The target is a 2'-5' RNA ligase family protein from Terrimonas ferruginea.

Target sequence: METSAHPVMRSQTAEGLYEYFLVAPPDEAVCEQLEREKELFYDRYGQPKPRTGKPFLTVSGFWAHDEMEDTLIRWLQRITGDIKSFRLMLNGFAACPPRHLCVGIDESKELRQLAAGLQPIDTYVQSNACPPVRFFKQPHLPLAGSLPQGVYERVVNDYAQKPFEASFYLTELVLLRRRKGYENNRQVAVFRLQPA

Starting binder, a minibinder of 78 residues: MKIFDYYDDEDAGAIIEKVITMAENGKPLTKKQLEAFIFVMSHGGGEYLIDDELIEKLGISREEFWDKYMEVVFRYAR

Computed backbone of the complex, before any changes:
Amino acid sequence: METSAHPVMRSQTAEGLYEYFLVAPPDEAVCEQLEREKELFYDRYGQPKPRTGKPFLTVSGFWAHDEMEDTLIRWLQRITGDIKSFRLMLNGFAACPPRHLCVGIDESKELRQLAAGLQPIDTYVQSNACPPVRFFKQPHLPLAGSLPQGVYERVVNDYAQKPFEASFYLTELVLLRRRKGYENNRQVAVFRLQPA
Amino acid sequence: MKIFDYYDDEDAGAIIEKVITMAENGKPLTKKQLEAFIFVMSHGGGEYLIDDELIEKLGISREEFWDKYMEVVFRYAR
């Protein structure tokens, strides 16, 4: 029995393909500070506060098939196992298209070195005909998003010179995955860095 | 205010804002506009900012959006 558009086949081409994110959670103190700022923000602008969960600093993103996952985890364990924990400085606010307010993170040699150390992951991913690994050149932490245009314009102006200062040690990386937008992110592995 | 330049092309931000503005005004997006939006979001690494609220504003189903996302990403990746 065949449907009018496409028969549903059990072996779909996208099955087993995931989008992966390598992320760094802030520590509890920074998370609390960010949550307080978020609450003040939504109250000030009369916007409904979405339920967004804990913020993450995204270090990289990539697509891979699930049969590649064990190899990816093994490489990440090796790469991160040689890296010492390092401090990140949060400084000020910035606008993130589309219609987002974010907290900026100061330039970090250690973060750039971490990203550069992921080259074997990029080589492996591309050798399996997946798109290149993405590395984000301006790391940031999202604070508020999907703002209406008029609110966004006010926010950009109001936050232009507003101070924000925090820091945390990046002590672990978390590998998350999601199937092409059908599932929430699922934690796959945690990689603890060496003590500073 | 500093605008994060995680897109290499200053026009990328303008494309994003145009598409979102059109969607908010109830104007239908063309397939080319949706593809351009996806290209600049994925090229700049902004895909983690795409949530259900944003997709709802675009006026298409979650399934349709992510299917198109995959099509565009793999077309332009190689």

The site spreads over the target's strands and loops. It includes a loop carrying P97, P98 and R99, a surface around H100, H140 and P142, and a patch formed by W63, P131 and K180. All structures and outcomes here are the expectations of a structure prediction model, not measurements, and real binding may differ.

Every swap is made in the binder. Each variant is built from, and compared with, the best design so far, called the baseline.

What is the effect of swapping M to I at position 70, in helix 4?

Result: Predicted affinity rises, and this variant becomes the baseline. Both side chains rest against target L17, W63 and K180, while binder F74 and A77 now also touch target C130. The stiffer, branched isoleucine may seat the helix better on the same patch.

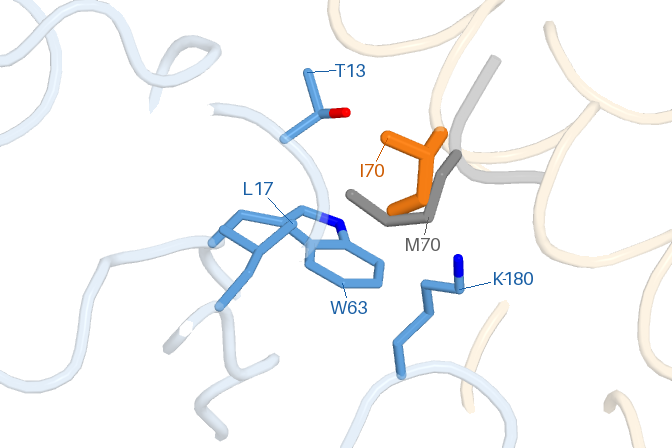
M to I at position 70, with the old side chain in gray, the new one in orange, and target T13, L17, W63 and K180 in blue. Here and below, any dashes link polar atoms that lie close in one sampled model; the text counts only contacts that most of the models share.

What happens with F to E at position 4, E to Q at position 17 and E to D at position 47?

Result: The predicted effect is strongly negative, and the baseline stays. Binder F4 originally sits among target residues including A94, C96 and H140, while E17 and E47 form salt bridges with target R99 and R134. The variant cannot be placed reliably, so its contacts are unknown. Putting charge in a greasy spot and weakening ion pairs are both plausible costs.

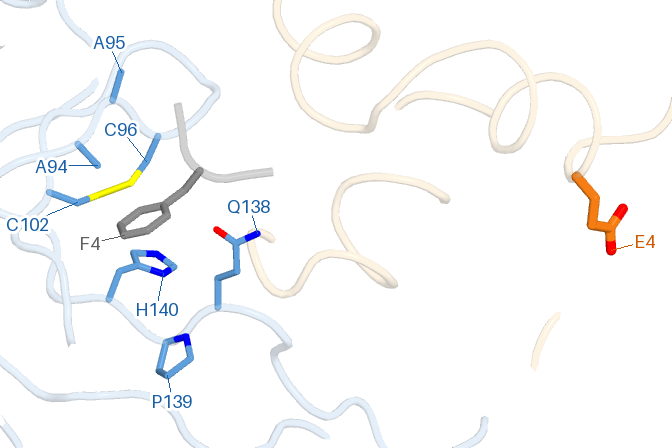
F to E at position 4, with the variant laid onto the earlier pose beside target A94, C96, C102 and H140.

How does the binder fare with F to H at position 4, L to F at position 49 and D to A at position 51?

Result: Predicted affinity falls sharply. The binder shifts, and H4 keeps none of the phenylalanine's contacts. Binder F49 adds target P98 to the existing H100 contact, and position 51 stays peripheral. Loss of the N-terminal grip may matter, but the three loop swaps cannot be separated.

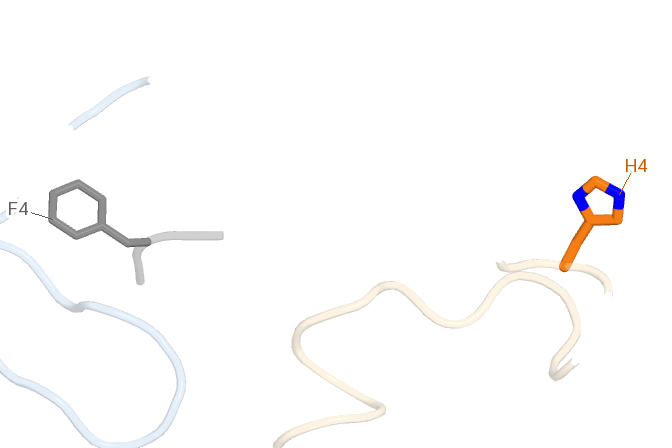
F to H at position 4, with the old binder laid onto the new pose and no target residue near enough to draw.

What follows from Y to A at position 48, D to E at position 51 and R to Y at position 62?

Result: These swaps are expected to reduce affinity greatly. Binder Y48 lies against target F21 and P142 and hydrogen bonds to H140, all of which alanine gives up. Binder E51 gains a hydrogen bond to target S146, and position 62 still only grazes target Y182. The missing aromatic ring is the likeliest cause.

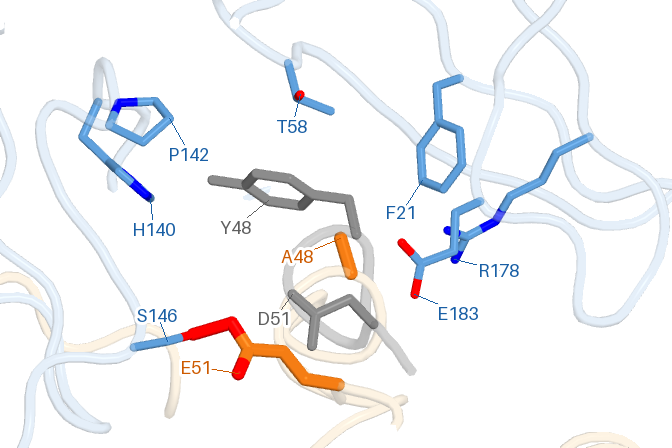
Y to A at position 48 and D to E at position 51, near target F21, H140, P142 and S146.

What do M to I at position 41 and D to Y at position 52 do together?

Result: There is a large fall in predicted affinity. Binder Y52 removes a negative charge beside target E183 and hydrogen bonds to the target G181 backbone. However, binder I41 loses methionine's contact with target P98, and several contacts elsewhere disappear. These losses may outweigh the local gain.

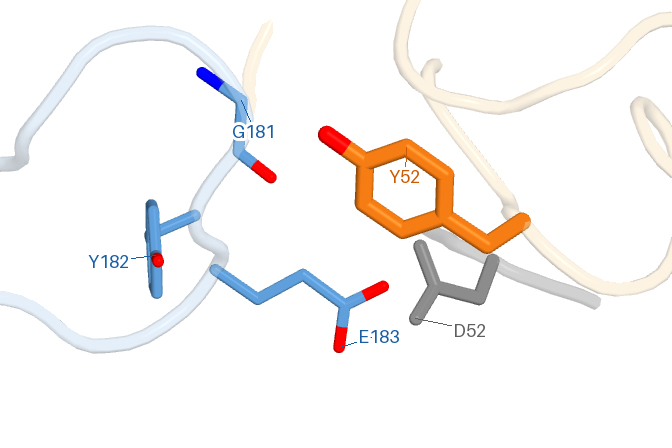
D to Y at position 52, beside target G181, Y182 and E183.

What is expected from R to E at position 62 and R to Q at position 78?

Result: The predicted effect is negative. The arginines only brush target Y182 and Q126, and their replacements make no lasting contact, so direct contacts explain little. Binder D5 and A77 lose contacts while Y48 and K57 gain some, leaving the cause unclear.

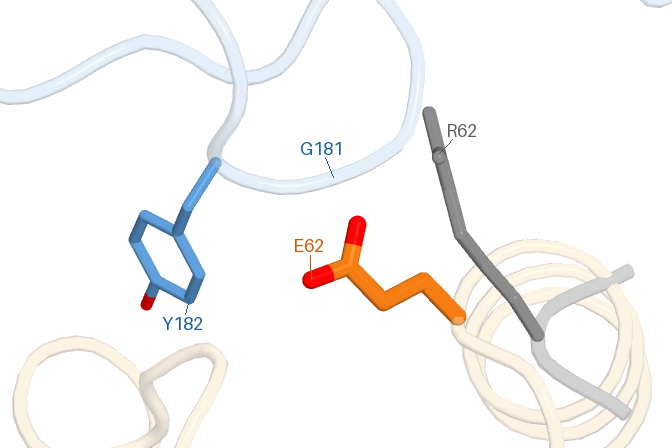
R to E at position 62, near target G181 and Y182.

What happens with I to M at position 20 and W to D at position 66?

Result: This pair is expected to enhance affinity greatly, and both swaps enter the baseline. In helix 1, M20 settles against target P98 and R99, which isoleucine hardly reaches. In helix 4, W66 simply leans on target K180 and G181, whereas D66 forms a salt bridge with target R178, hydrogen bonds to the G181 backbone and touches W63 and K180.

The pose shifts too. Longer reach and new polar partners plausibly outweigh the nearness of D66 to the negative target E19, though neither swap is tested alone.

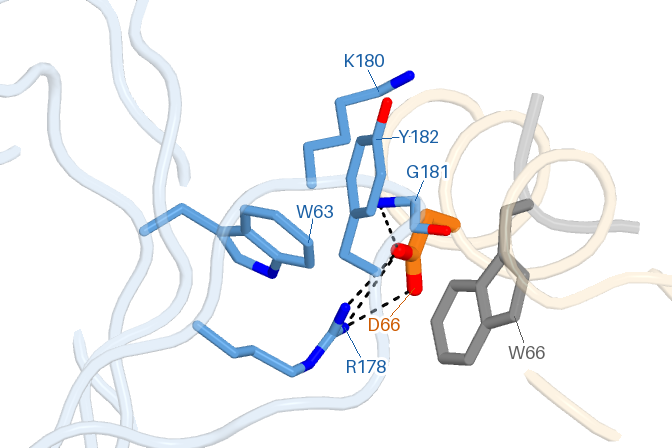
W to D at position 66, among target W63, R178, K180 and G181.

How do G to Q at position 45 and E to K at position 63 affect the design?

Result: Predicted affinity falls steeply. Binder G45 only skims target F136, while Q45 engages target T58, F136 and H140 in a different pose. The charge reversal at position 63 also removes a salt bridge to target K180. Either change could contribute.

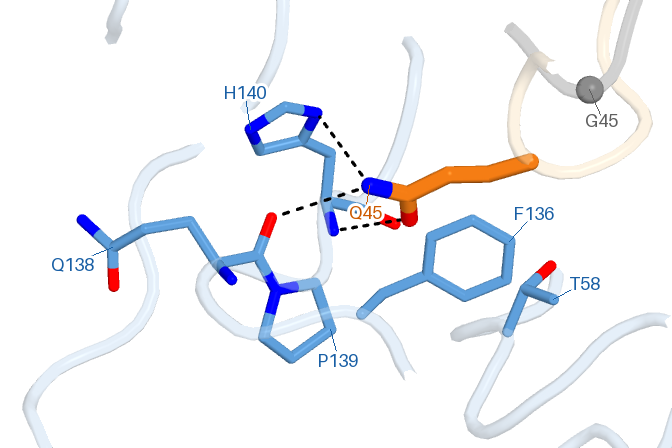
G to Q at position 45, with the old binder laid onto the new pose near target T58, F136 and H140.

What comes of Q to E at position 33, G to Q at position 45 and L to F at position 49?

Result: The predicted effect is strongly negative. Position 33 has no stable contact before or after. In a changed pose, Q45 again meets target T58 and H140, and F49 trades leucine's pocket of target C96, P98, H100 and P142 for Y182 and E183. Leaving that pocket probably costs more than the new contacts repay.

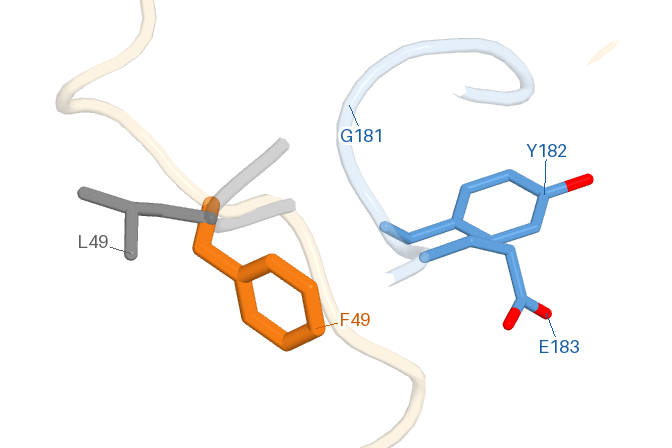
L to F at position 49, with the old binder laid onto the new pose beside target G181, Y182 and E183.

What about M to L at position 41 with G to Q at position 45?

Result: The pair is expected to reduce affinity substantially. Binder L41 preserves the contact with target P98, and Q45 only brushes target F135 and K137. The binder shifts, and its F4 and Y6 lose contacts, suggesting a problem with overall seating.

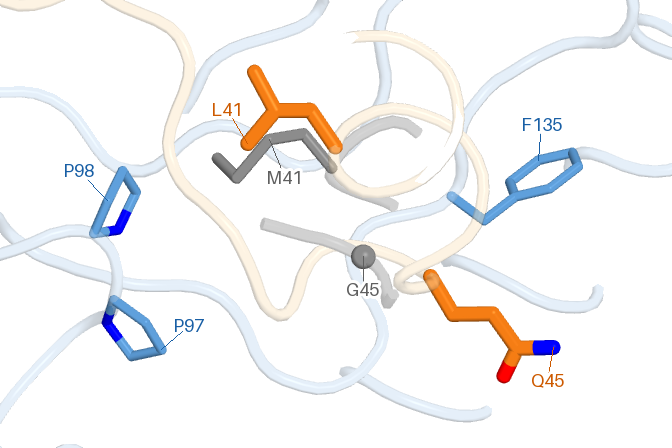
G to Q at position 45 and M to L at position 41, with target P97, P98 and F135.

What does G to Q at position 45 do alone?

Result: Predicted affinity falls by a wide margin. Glutamine touches target T58, F136 and H140, much more than glycine does, but the binder adopts another pose. On this baseline, glycine's small size or flexibility may let the loop sit in a way that suits the rest of the interface.

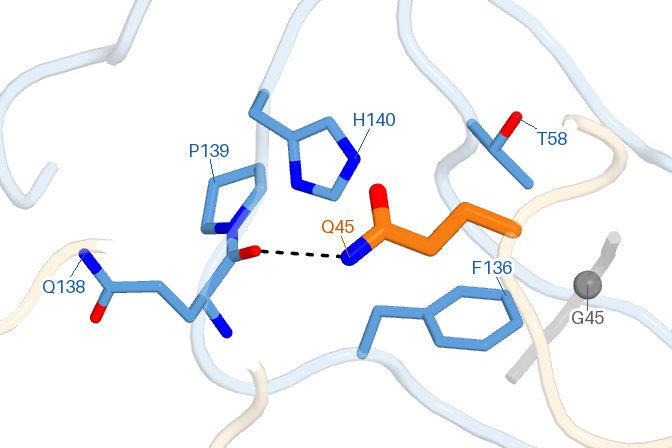
G to Q at position 45, with the old binder laid onto the new pose by target T58, F136 and H140.

How does G to Q at position 45 fare when paired only with L to F at position 49?

Result: A strongly negative effect is predicted. The pose changes, with Q45 against target T58, F136 and H140, and F49 out of the pocket beside target Y182 and E183. This rearrangement therefore does not require the swap at position 33.

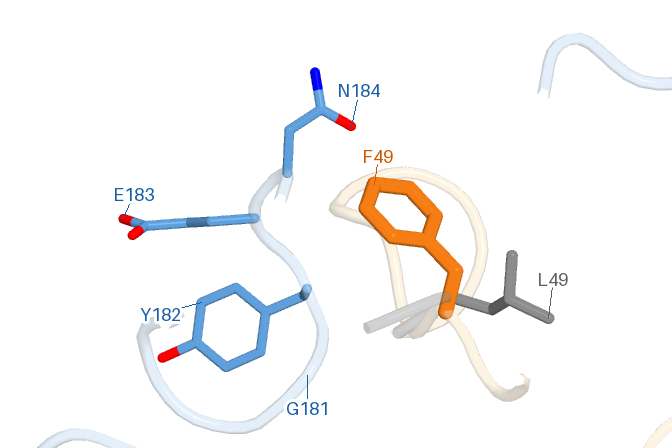
L to F at position 49, with the old binder laid onto the new pose near target Y182, E183 and N184.

What follows from G to A at position 46, L to F at position 49 and E to K at position 63?

Result: Predicted affinity drops sharply. Position 46 makes no stable contact either way. Binder F49 stays in the pocket and adds target C102 and H140, but K63 loses the salt bridge to target K180. Touching more residues need not mean fitting better.

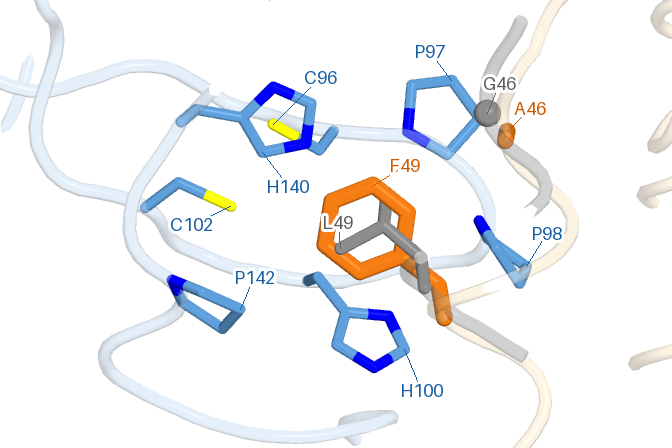
L to F at position 49 and G to A at position 46, with target C96, H100, C102 and P142.

What does L to F at position 49 do by itself?

Result: This swap is expected to reduce affinity greatly. Phenylalanine keeps target H100 and adds H140, but loses C96, P98 and P142. Neighbouring binder E47 and Y48 also lose contacts. The broad, rigid ring seems to suit this pocket less well than leucine.

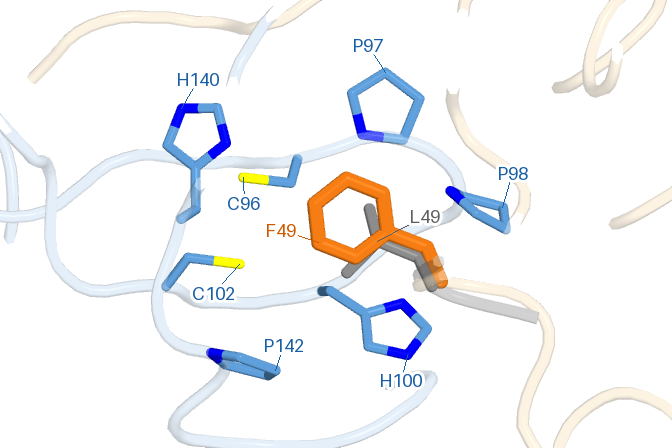
L to F at position 49, among target C96, P98, H100, H140 and P142.

What happens with I to P at position 3, Y to R at position 6 and L to F at position 49?

Result: The predicted effect is negative. Binder position 3 lets go of target A95, and position 6 of target C96 and H140. Binder F49 occupies the pocket and makes a backbone hydrogen bond with target P97. The loss is smaller than with F49 alone, perhaps because a looser N-terminus leaves the ring more room.

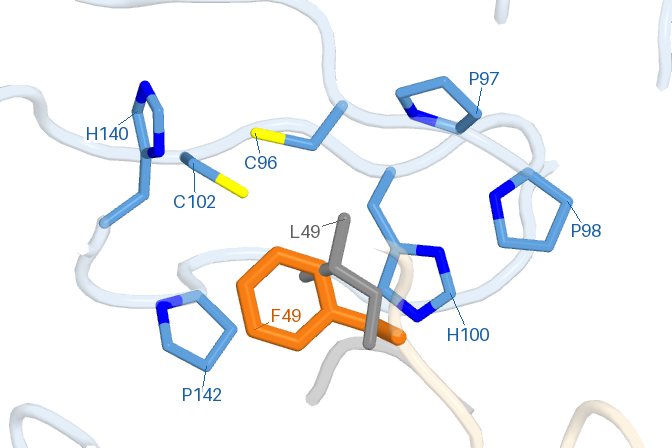
L to F at position 49, beside target C96, P97, H100, C102 and P142.

What is the effect of K to T at position 2?

Result: Predicted affinity is essentially unchanged, and the swap is not kept. Lysine only grazes target F93, and threonine has no lasting partner. Contacts elsewhere come and go, but this side chain appears to matter little.

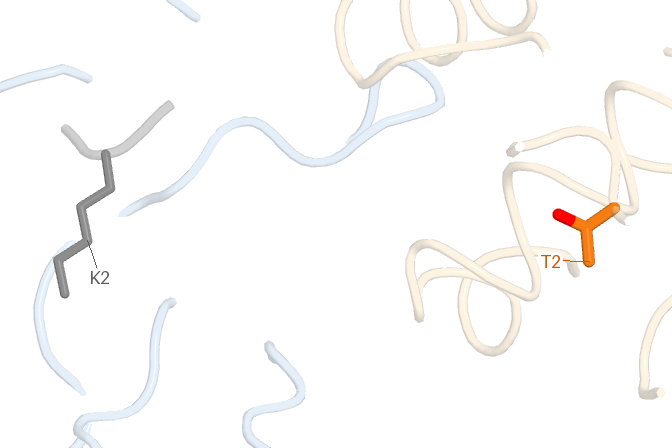
K to T at position 2, with the old binder laid onto the new pose and no target residue near enough to draw.

How does the design respond to I to P at position 3, G to Q at position 45 and V to L at position 73?

Result: Predicted affinity rises, and all three swaps join the baseline. Binder L73 keeps valine's contact with target P131 and also reaches R134, while P3 releases target A95. Here Q45 lies against target F136 and hydrogen bonds to the backbone of F135 and K137. Since Q45 alone is strongly unfavorable in the predictions, its companions may allow it a better placement, but no single swap can take the credit.

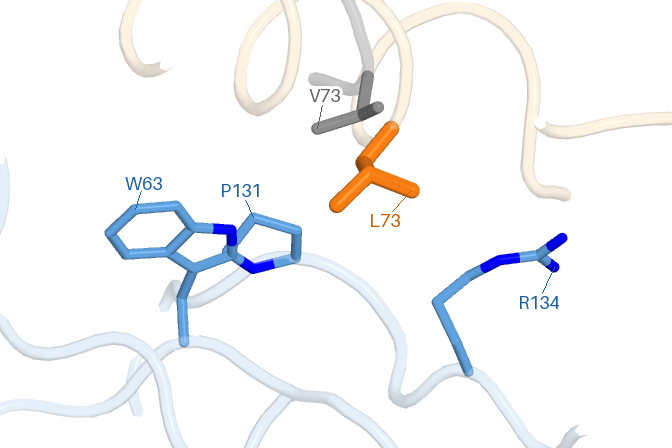
V to L at position 73, with target W63, P131 and R134.

What does L to F at position 49 do on this baseline?

Result: The predicted effect is strongly negative, so leucine stays. Phenylalanine retains target H100, C102 and P142 and adds C96, but loses the hydrogen bond from its backbone to H100. Binder F37, M41 and S42 also lose contacts, suggesting that the ring is accommodated at the expense of helix 2.

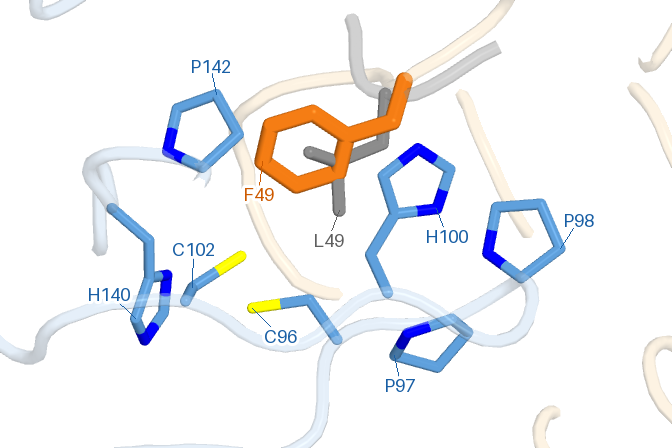
L to F at position 49, near target C96, H100, C102 and P142.

The best design overall carries six swaps: I to P at position 3, I to M at position 20, G to Q at position 45, W to D at position 66, M to I at position 70 and V to L at position 73. Its predicted affinity is far above that of the starting binder, and its interface is modelled with confidence.

Final sequence: MKPFDYYDDEDAGAIIEKVMTMAENGKPLTKKQLEAFIFVMSHGQGEYLIDDELIEKLGISREEFDDKYIEVLFRYAR

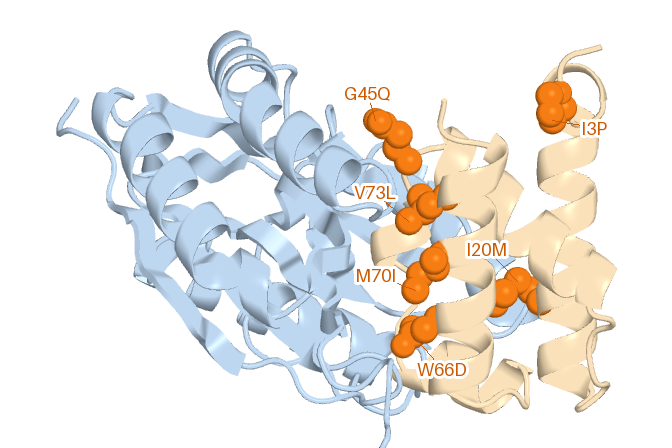
The final complex, with the target in pale blue, the binder in pale orange and the side chains that differ from the start as orange spheres.

The predictions favor a binder that holds three areas of this target. At the target's P97 to R99 loop, they favor nonpolar side chains against the prolines (binder I16, M20, F37 and M41) and acidic partners for the arginine (binder E17 and E24). In the middle, they favor aromatic Y48 against target T58, F136 and P139, aliphatic L49 against target H100, C102 and P142, and acidic E47 beside target R134. Along binder helix 4, acidic E63, D66 and D67 pair with target R178 or K180, while Y69, I70, L73 and F74 cover the surface around target W63 and P131.

The clearest swap to avoid is phenylalanine at position 49. Removing the ring at 48, isoleucine at 41 and lysine at 63 also look unfavorable, though each appears only alongside other swaps. The same holds for polar replacements of binder F4, although the final interface does not rest on the N-terminus. Glutamine at 45 is favored only together with P3 and L73, so an added contact is best judged by whether the rest of the binder stays well seated.